Reading a gluconokinase surface through changes in a small binder

An exposed phenylalanine gave this site much of its character: it sat on a helix of the target and met a patch of the binder that was itself rich in aromatic side chains. The target was gluconokinase from Gammaproteobacteria, an enzyme that phosphorylates gluconate. Its sequence, possibly one domain of the full protein, was:

Target: MVIIVMGISGAGKTATGSALAHAVGWTFLEGDNYHPPGNIEKMRHGQSLNDADRAPWLERLRILIAEQLEQDKDTILACSALQHEYRQLLQVNADHVRFIFLKGDFDLIHRRLKKRHGHFMTAGLLASQFEALEPPRDAFTLNIAEPVVSLVAKIRQQFDI

The binder was a minibinder of 64 residues, which began as:

Starting binder: NRKENFLRIKAILMKGLEENPKFDEDLAAKLFRLYFEGEKEEFLKVFAKFFGKKDYEIVKELLQ

Structure prediction before any mutation:
Amino acid sequence: MVIIVMGISGAGKTATGSALAHAVGWTFLEGDNYHPPGNIEKMRHGQSLNDADRAPWLERLRILIAEQLEQDKDTILACSALQHEYRQLLQVNADHVRFIFLKGDFDLIHRRLKKRHGHFMTAGLLASQFEALEPPRDAFTLNIAEPVVSLVAKIRQQFDI
Amino acid sequence: NRKENFLRIKAILMKGLEENPKFDEDLAAKLFRLYFEGEKEEFLKVFAKFFGKKDYEIVKELLQ
């Protein structure tokens, strides 16, 4: 099984995803590690990625997910997956690829990012991510106001893992 | 369209951050929260405290 932990930047995908993987003994993969070098340079210079930039990244993740399933390797993948089209691409198998949506309100995410990065993720930059978000209908949705320990416990119960 | 309206509202709020010392990042975040929650009346009420009549009428139209 592959569980994709999705949400806005600053929603805690890596923290919750890695804690979950550790608790259940699954592989953890950070989706941002699979960007081509050109995307990494754009992000390093504070530039936004467009759909053409994301396409090869999403294709690499799709192949990676298929490889985990083929090898029977249970995996947690952290990936923003903000658009329905992206989620459709990543869901290579309807029964064995599942989504967790880490949902938080704007104020909460903004406060968390401000604490860690100062002005790096301004209200304006965060607002653009919220505008791009197409909330999933078929994901297990969790509120990031809860502690990571509580989120992990709820995920384990939901998926019987 | 909705995307174009968002960008225009964002530009107005970012200009306020640069030009109005009483309008800060926390207030901008509150207005963005109200925008994404669809709280048009509360958005305009808070917005009116920090922006002029010209910008208010623009934003009121864009929120429709």

The phenylalanine was target Phe106. Around it, the site comprised a helix carrying Asp107, His110 and Lys114, a loop from His119 to Met121, and a second helix running from Thr122 past Gly124 and Ala127 to Glu131. The binder approached with two helices. On helix 1, Arg2 formed a salt bridge with target Glu131, Phe6 lay against Ala127, Ser128 and Glu131, and Lys10 and Met14 met Gly124. On helix 2, Glu25 hydrogen-bonded to the backbone of Ala123, Asp26 and Arg33 formed salt bridges with Lys114 and Asp107, and Ala29, Phe32 and Phe36 covered Phe106.

Structures and outcomes alike were computed, and no experiment has confirmed them. Each variant below was compared with the incumbent, the best design so far.

1. The p.Ala29Met variant showed poorer predicted binding, so the incumbent stayed. Binder residue 29 sat on helix 2, where alanine touched target Phe106 and His110. Methionine kept both and added Ala123 and Leu126, while neighboring binder Phe32 lost its contact with Gly124. More contact did not mean a better prediction here; the bulkier side chain may have disturbed its neighbor's fit.

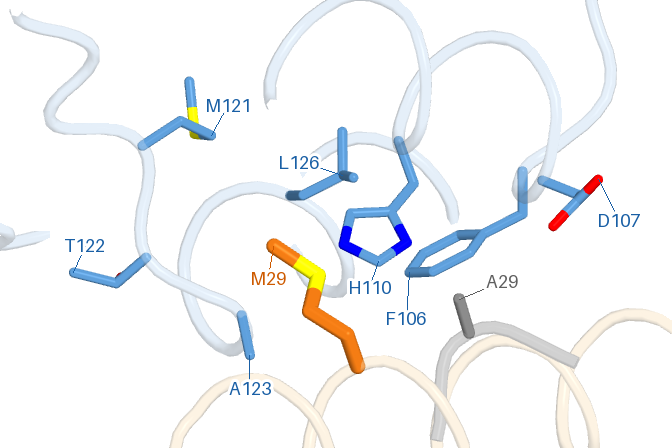
Close-up of p.Ala29Met, with the old side chain in gray, the new one in orange, and target residues Phe106, Asp107, His110, Met121, Thr122, Ala123 and Leu126 in blue. Throughout, dashed lines are the polar contacts of just the one model drawn; a bond that most other predictions lack is treated as absent in the text.

2. Adding p.Glu39Lys to the binder was predicted to make binding no different, and the incumbent was kept. Residue 39 lay in a binder loop, and neither glutamate nor lysine held a steady contact with the target. Reversing the charge there probably mattered little because the side chain was away from the interface.

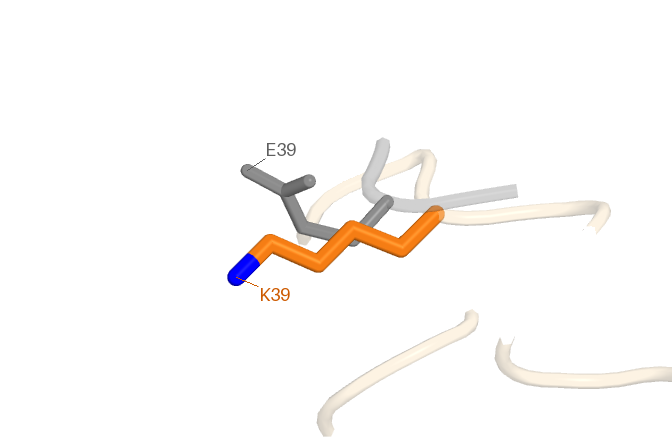
Close-up of p.Glu39Lys, where no target residue is close enough to be drawn.

3. Predicted binding by the p.Met14Arg + p.Ala28Lys + p.Phe32Gly variant trailed that of the incumbent by a wide margin, and it was not carried forward. Met14 on helix 1 had touched target Gly124, Ala28 on helix 2 had only grazed Ala123, and Phe32 had covered Phe106, Ala123, Gly124 and Ala127. The model could not place the variant reliably, so its new contacts could not be read. Glycine removed the whole aromatic side chain at 32, a likely cost, but the substitutions were not separated.

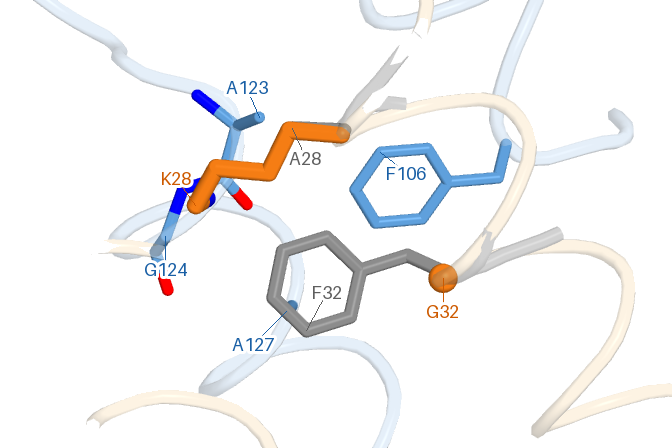
Close-up of p.Phe32Gly and p.Ala28Lys, laid onto the earlier design's pose, with target residues Phe106, Ala123, Gly124 and Ala127.

4. Following p.Phe6Leu + p.Met14Gln + p.Arg33Ile, this binder was predicted to bind the target far less tightly, and the incumbent remained. On helix 1, Leu6 kept target Ala127 and Glu131 but lost Ser128, and Gln14 lost Gly124. On helix 2, Ile33 still touched Asp107 and gained Phe106, but an uncharged side chain could not keep arginine's salt bridge with Asp107. That loss may have contributed, though no single substitution can be blamed.

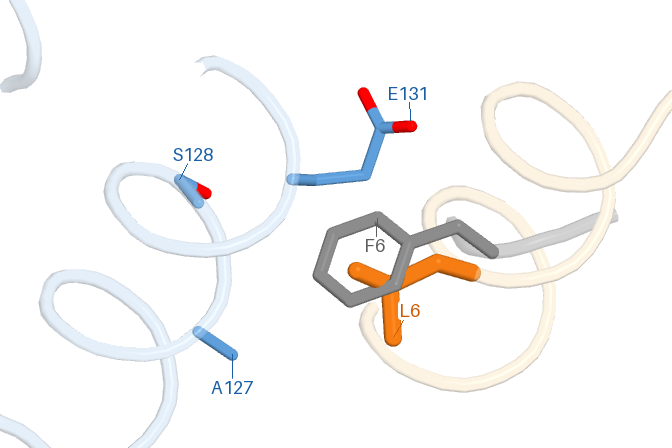
Close-up of p.Phe6Leu with target residues Ala127, Ser128 and Glu131.

5. The p.Lys30His variant showed essentially unchanged predicted binding, and the incumbent stayed in place. Residue 30 was on helix 2, at the margin of the site. Lysine had made only slight contact with target Asp107, and histidine did the same. With so little contact before or after, the position probably had little influence.

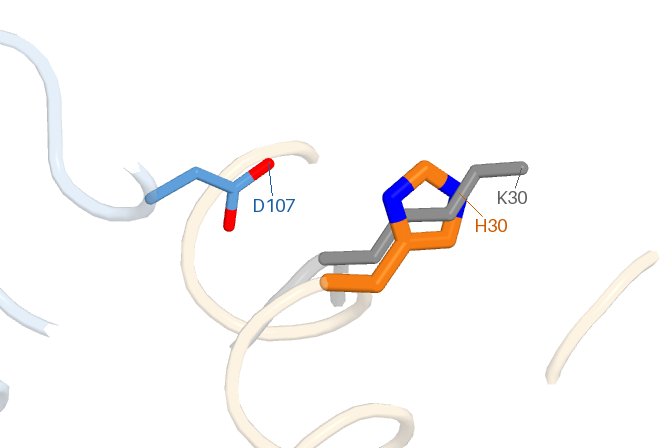
Close-up of p.Lys30His with target residue Asp107.

6. Adding p.Arg2Lys + p.Lys3Ile + p.Lys10Gln to the binder was predicted to make binding much weaker, so the variant was set aside. All three positions were on helix 1. Lys2 kept the positive charge but lost the salt bridge with target Glu131, and residue 3 merely brushed Glu131 either way. Gln10 retained hydrogen bonds to the Gly124 backbone and to Ser128, but no longer lay against Gly124. Elsewhere, binder Glu25 gained contact with Thr122. The lost salt bridge is a plausible contributor, not an isolated cause.

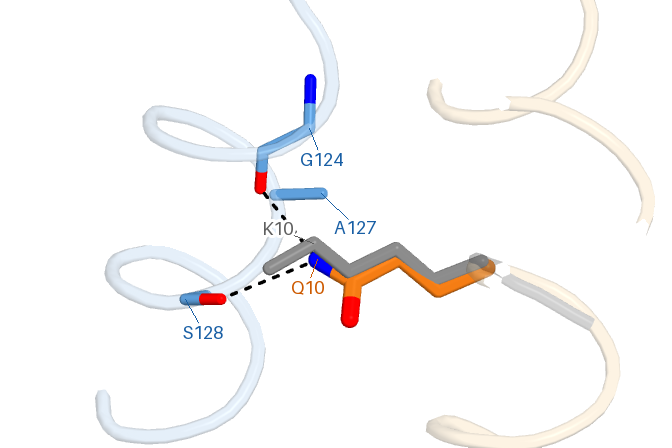
Close-up of p.Lys10Gln with target residues Gly124, Ala127 and Ser128.

7. Predicted binding by the p.Phe32Leu variant fell far short of the incumbent's, and the incumbent was retained. Phe32, in the middle of helix 2, had rested on target Phe106, Ala123, Gly124 and Ala127. Leucine is also hydrophobic, yet the model gave no dependable placement for the variant. This single substitution suggests that greasiness alone was not enough and that the aromatic ring mattered.

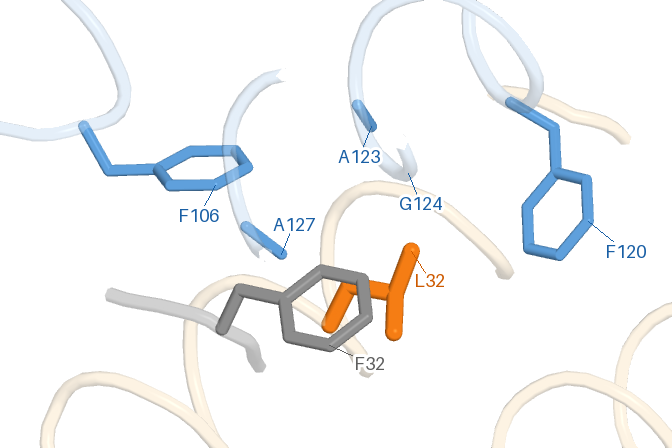
Close-up of p.Phe32Leu with target residues Phe106, Phe120, Ala123, Gly124 and Ala127.

8. Following p.Phe36Met, this binder was predicted to bind the target less tightly, and the incumbent was kept. Phe36, near the end of helix 2, had touched target Phe106, Ala127, Phe130 and Glu131. Methionine held on to Ala127 and Phe130 only. Binder Ala29 also lost Phe106, although Glu25 gained Thr122. A flexible, non-aromatic side chain was probably a partial substitute for the ring.

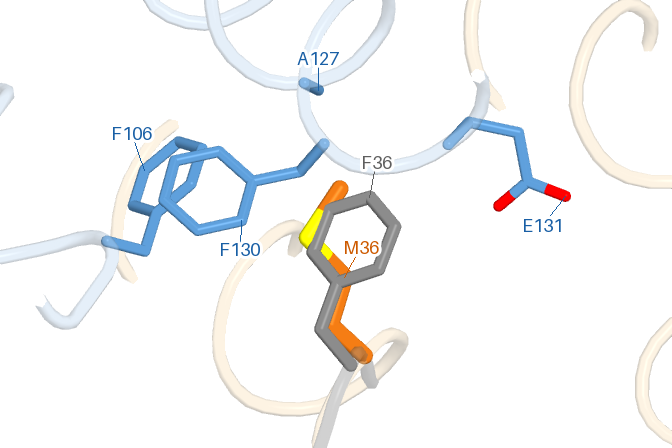
Close-up of p.Phe36Met with target residues Phe106, Ala127, Phe130 and Glu131.

9. The p.Phe6Arg variant showed far poorer predicted binding and left the incumbent in place. On helix 1, Phe6 had lain against target Ala127, Ser128 and Glu131. Arginine could in principle attract the acidic Glu131, but the variant's pose was too uncertain to show such a pairing. Replacing an aromatic ring with a charged side chain probably sacrificed hydrophobic contact.

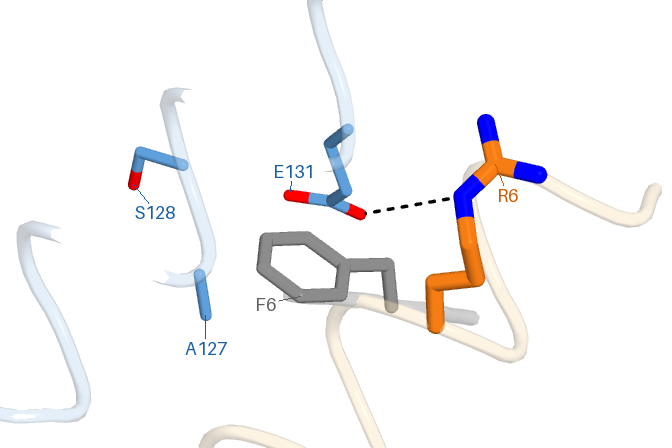
Close-up of p.Phe6Arg with target residues Ala127, Ser128 and Glu131.

10. Adding p.Phe36Ala to the binder was predicted to make binding much weaker, and the incumbent stood. Alanine at this helix 2 position held no steady contact, giving up target Phe106, Ala127, Phe130 and Glu131. Binder Ala29 lost Phe106 as well. The small side chain probably left too much of the hydrophobic surface uncovered.

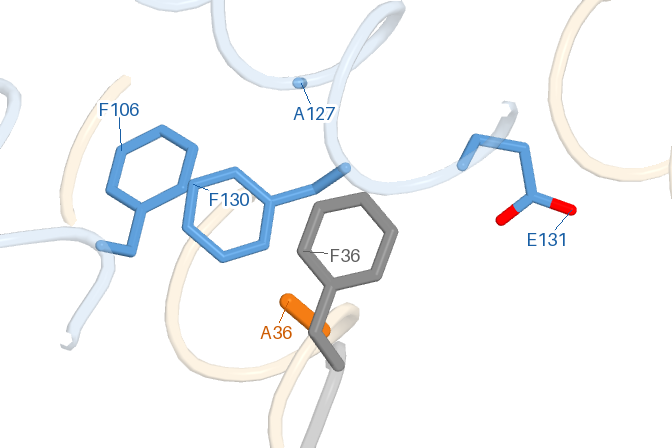
Close-up of p.Phe36Ala with target residues Phe106, Ala127, Phe130 and Glu131.

11. Predicted binding by the p.Phe6Ile variant trailed that of the incumbent by a wide margin, so the substitution was dropped. On helix 1, isoleucine made only faint contact with target Glu131, losing Ala127 and Ser128. Binder Lys3 gained contact with Glu131, and binder Glu25 gained a hydrogen bond to His110, but neither gain rescued the prediction. The smaller, non-aromatic side chain probably covered too little of the target.

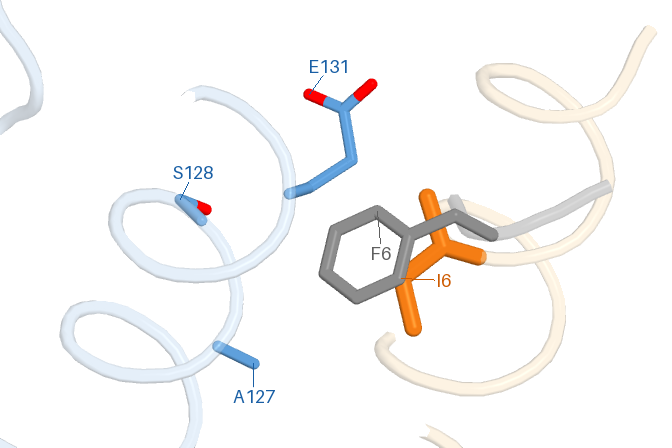
Close-up of p.Phe6Ile with target residues Ala127, Ser128 and Glu131.

12. Following p.Lys10Val, this binder was predicted to bind the target far less tightly, and the incumbent remained. Lys10, on helix 1, had hydrogen-bonded to the Gly124 backbone and to Ser128 of the target while also lying against Gly124. The variant's pose was not trustworthy enough to read. Valine's side chain cannot form hydrogen bonds, which is a likely reason for the loss.

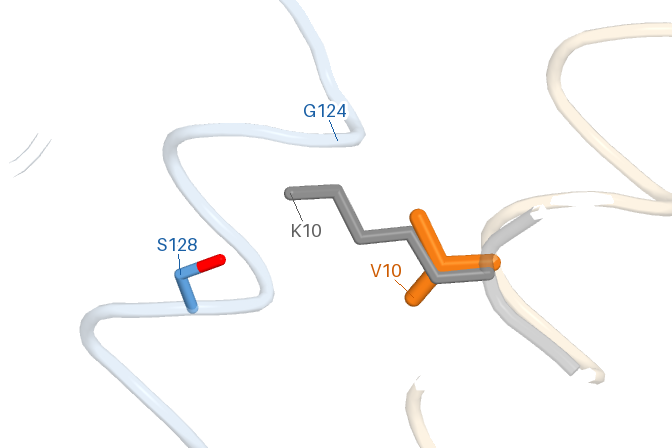
Close-up of p.Lys10Val with target residues Gly124 and Ser128.

13. The p.Arg2Tyr + p.Phe6Val + p.Glu25Gln variant showed much poorer predicted binding, and the incumbent was unchanged. On helix 1, Arg2 had paired with target Glu131 and Phe6 had covered Ala127, Ser128 and Glu131; at the start of helix 2, Glu25 had bonded to the Ala123 backbone. No reliable pose showed what replaced these contacts. Losing charge at 2 and aromatic bulk at 6 may both have hurt, but the contributions were not separated.

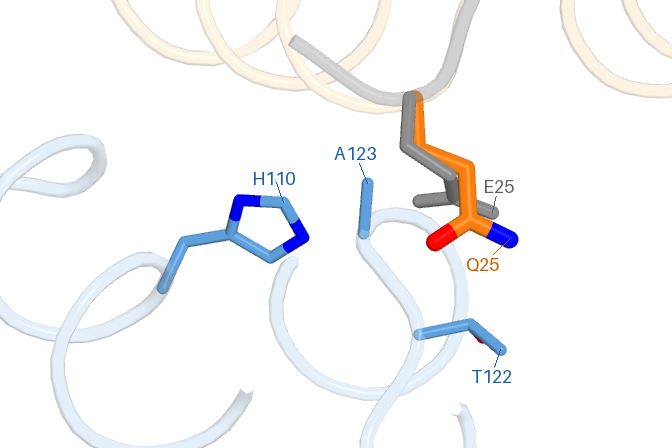
Close-up of p.Glu25Gln, laid onto the earlier design's pose, with target residues His110, Thr122 and Ala123.

14. Adding p.Phe6Leu + p.Lys10Thr + p.Glu25Ser to the binder was predicted to make binding far weaker, and it was not adopted. The first two positions, on helix 1, had met target Ala127, Ser128 and Glu131 (Phe6) and Gly124 and Ser128 (Lys10); Glu25 on helix 2 had reached the Ala123 backbone. The new placement was unreliable. Every substitution shortened a side chain, so lost reach is a reasonable inference, without showing which loss dominated.

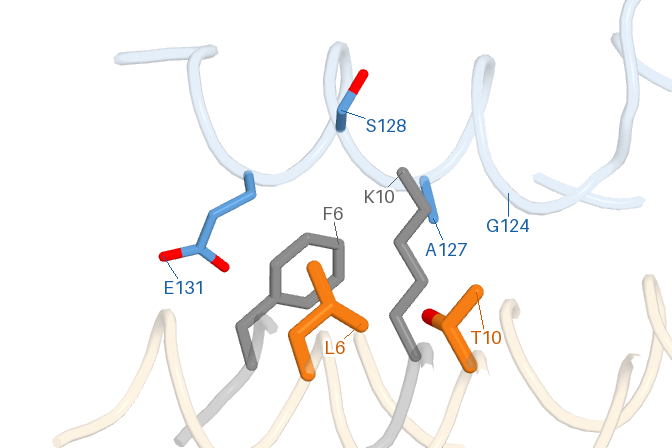
Close-up of p.Phe6Leu and p.Lys10Thr with target residues Gly124, Ala127, Ser128 and Glu131.

15. Predicted binding by the p.Phe32Val variant was far behind that of the incumbent, which was kept. Phenylalanine at this helix 2 position had covered target Phe106, Ala123, Gly124 and Ala127. The valine variant could not be placed with confidence. Valine is hydrophobic but small and lacks a ring, so it probably could not fill the same role.

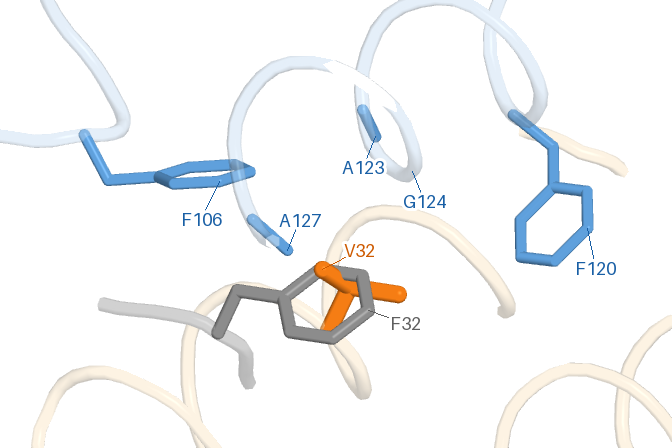
Close-up of p.Phe32Val with target residues Phe106, Phe120, Ala123, Gly124 and Ala127.

16. Following p.Glu25Asp, this binder was predicted to bind the target more tightly, and it became the new incumbent. At the start of helix 2, glutamate had hydrogen-bonded to the backbone of target Ala123. Aspartate kept that bond, added one to His110, and lay against Ala123. The shorter acid probably suited this spot better while preserving the negative charge.

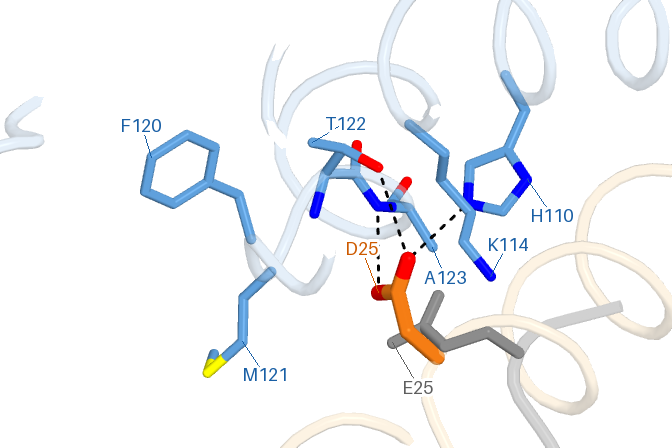
Close-up of p.Glu25Asp with target residues His110, Lys114, Phe120, Met121, Thr122 and Ala123.

17. The p.Lys10His + p.Glu18Arg + p.Glu39Arg variant showed better predicted binding and replaced the incumbent. On helix 1, Lys10 had touched target Gly124 and bonded to Ser128; His10 kept Gly124, bonded to its backbone, and gave up Ser128. Arg18, farther along the helix, gained contact with Met121, as did binder Met14 and Leu17. Arg39, in the loop, still touched nothing steadily. The added contact around Met121 may have helped, but the substitutions were not tested apart.

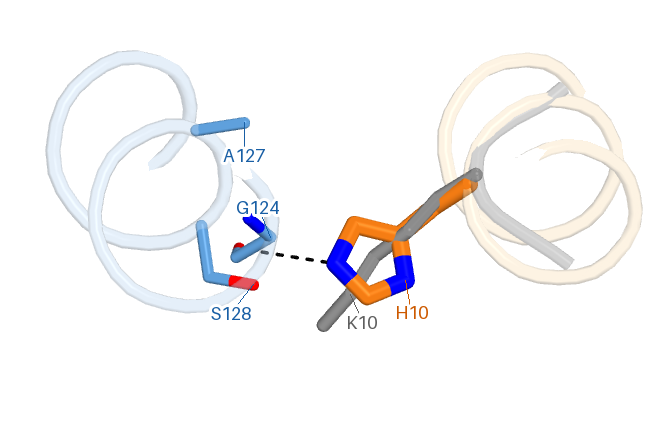
Close-up of p.Lys10His with target residues Gly124, Ala127 and Ser128.

18. Adding p.His10Lys + p.Asp25Glu + p.Phe36Ile to the binder was predicted to make binding much weaker, so the incumbent held. Lys10 regained target Ser128 but lost the bond to the Gly124 backbone. Glu25 kept its bond to the Ala123 backbone but lost Asp25's contacts with His110 and Thr122. Ile36 kept Phe130 and Glu131 but lost Phe106 and Ala127. Binder Tyr35 gained Glu131, while Met14 and Leu17 lost Met121 and Met14 also lost Gly124. Losing the ring at 36 probably contributed, but its share is unknown.

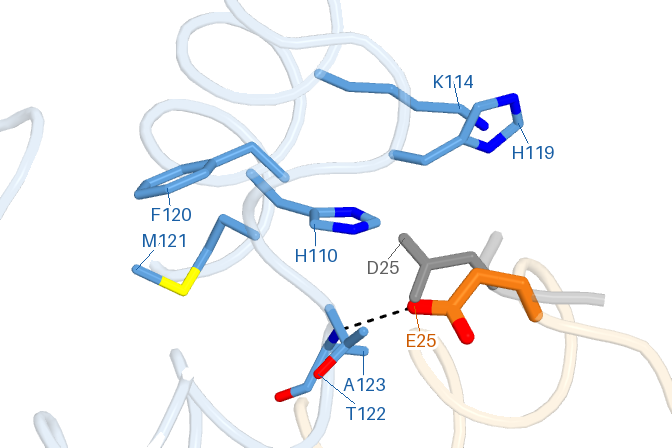
Close-up of p.Asp25Glu with target residues His110, Lys114, His119, Phe120, Met121, Thr122 and Ala123.

19. Predicted binding by the p.His10Val + p.Phe32Met + p.Phe36Ile variant trailed that of the incumbent by a wide margin, and the incumbent was retained. His10 had bonded to the target's Gly124 backbone, Phe32 had covered Phe106, Ala123, Gly124 and Ala127, and Phe36 had covered Phe106, Ala127, Phe130 and Glu131. The variant had no trustworthy pose. Removing two aromatic rings from helix 2 was probably costly, though the substitutions were not separated.

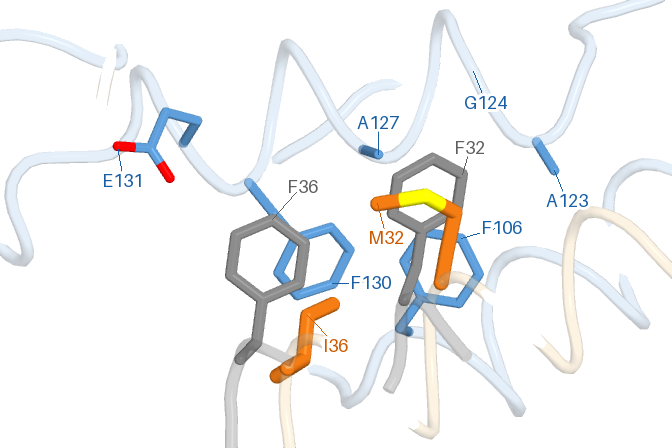
Close-up of p.Phe32Met and p.Phe36Ile with target residues Phe106, Ala123, Gly124, Ala127, Phe130 and Glu131.

The overall best design carried p.Lys10His + p.Glu18Arg + p.Glu25Asp + p.Glu39Arg relative to the start, and its predicted binding was far better.

Final binder: NRKENFLRIHAILMKGLRENPKFDDDLAAKLFRLYFEGRKEEFLKVFAKFFGKKDYEIVKELLQ

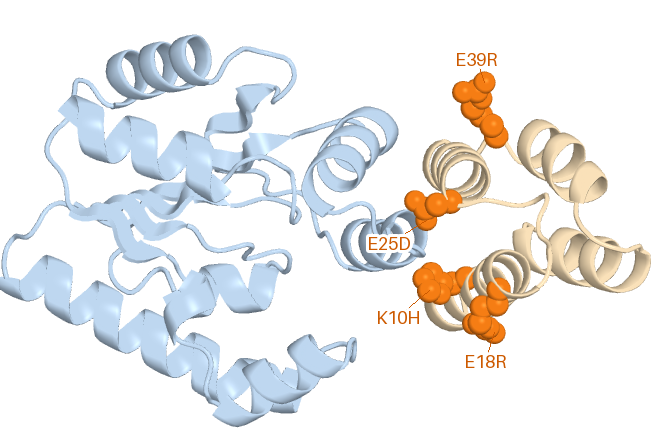
The whole final complex, with the target in pale blue, the binder in pale orange, and the side chains that differ from the start as orange spheres.

What this target wants from a binder

The predictions favored phenylalanine at binder positions 6, 32 and 36, set against the target surface from Phe106 to Glu131. Single substitutions supported each: leucine or valine failed badly at 32, isoleucine or arginine at 6, and alanine at 36, where methionine was less damaging. Other hydrophobic side chains were poor replacements for these rings.

At position 25, they favored aspartate, a short acid able to reach His110 and the backbone at Thr122 and Ala123. At position 10, they favored a polar side chain able to bond near Gly124; valine alone was strongly unfavorable. Histidine appeared in the best design, but its advantage over lysine was never isolated. Arg18 offered contact with Met121, with the same doubt.

Asp26 and Arg33 supplied charges opposite to those of Lys114 and Asp107, and it seems prudent to keep them, although position 26 was never varied and 33 only in combination. The same caution applies to Arg2 facing Glu131. Position 29 favored small alanine over methionine, even though methionine made more contacts. Positions 30 and 39 tolerated the single substitutions tried, so they offered little leverage. The predictions therefore advise against trimming the aromatic patch, removing hydrogen-bonding ability at 10, or judging a substitution by added contact alone.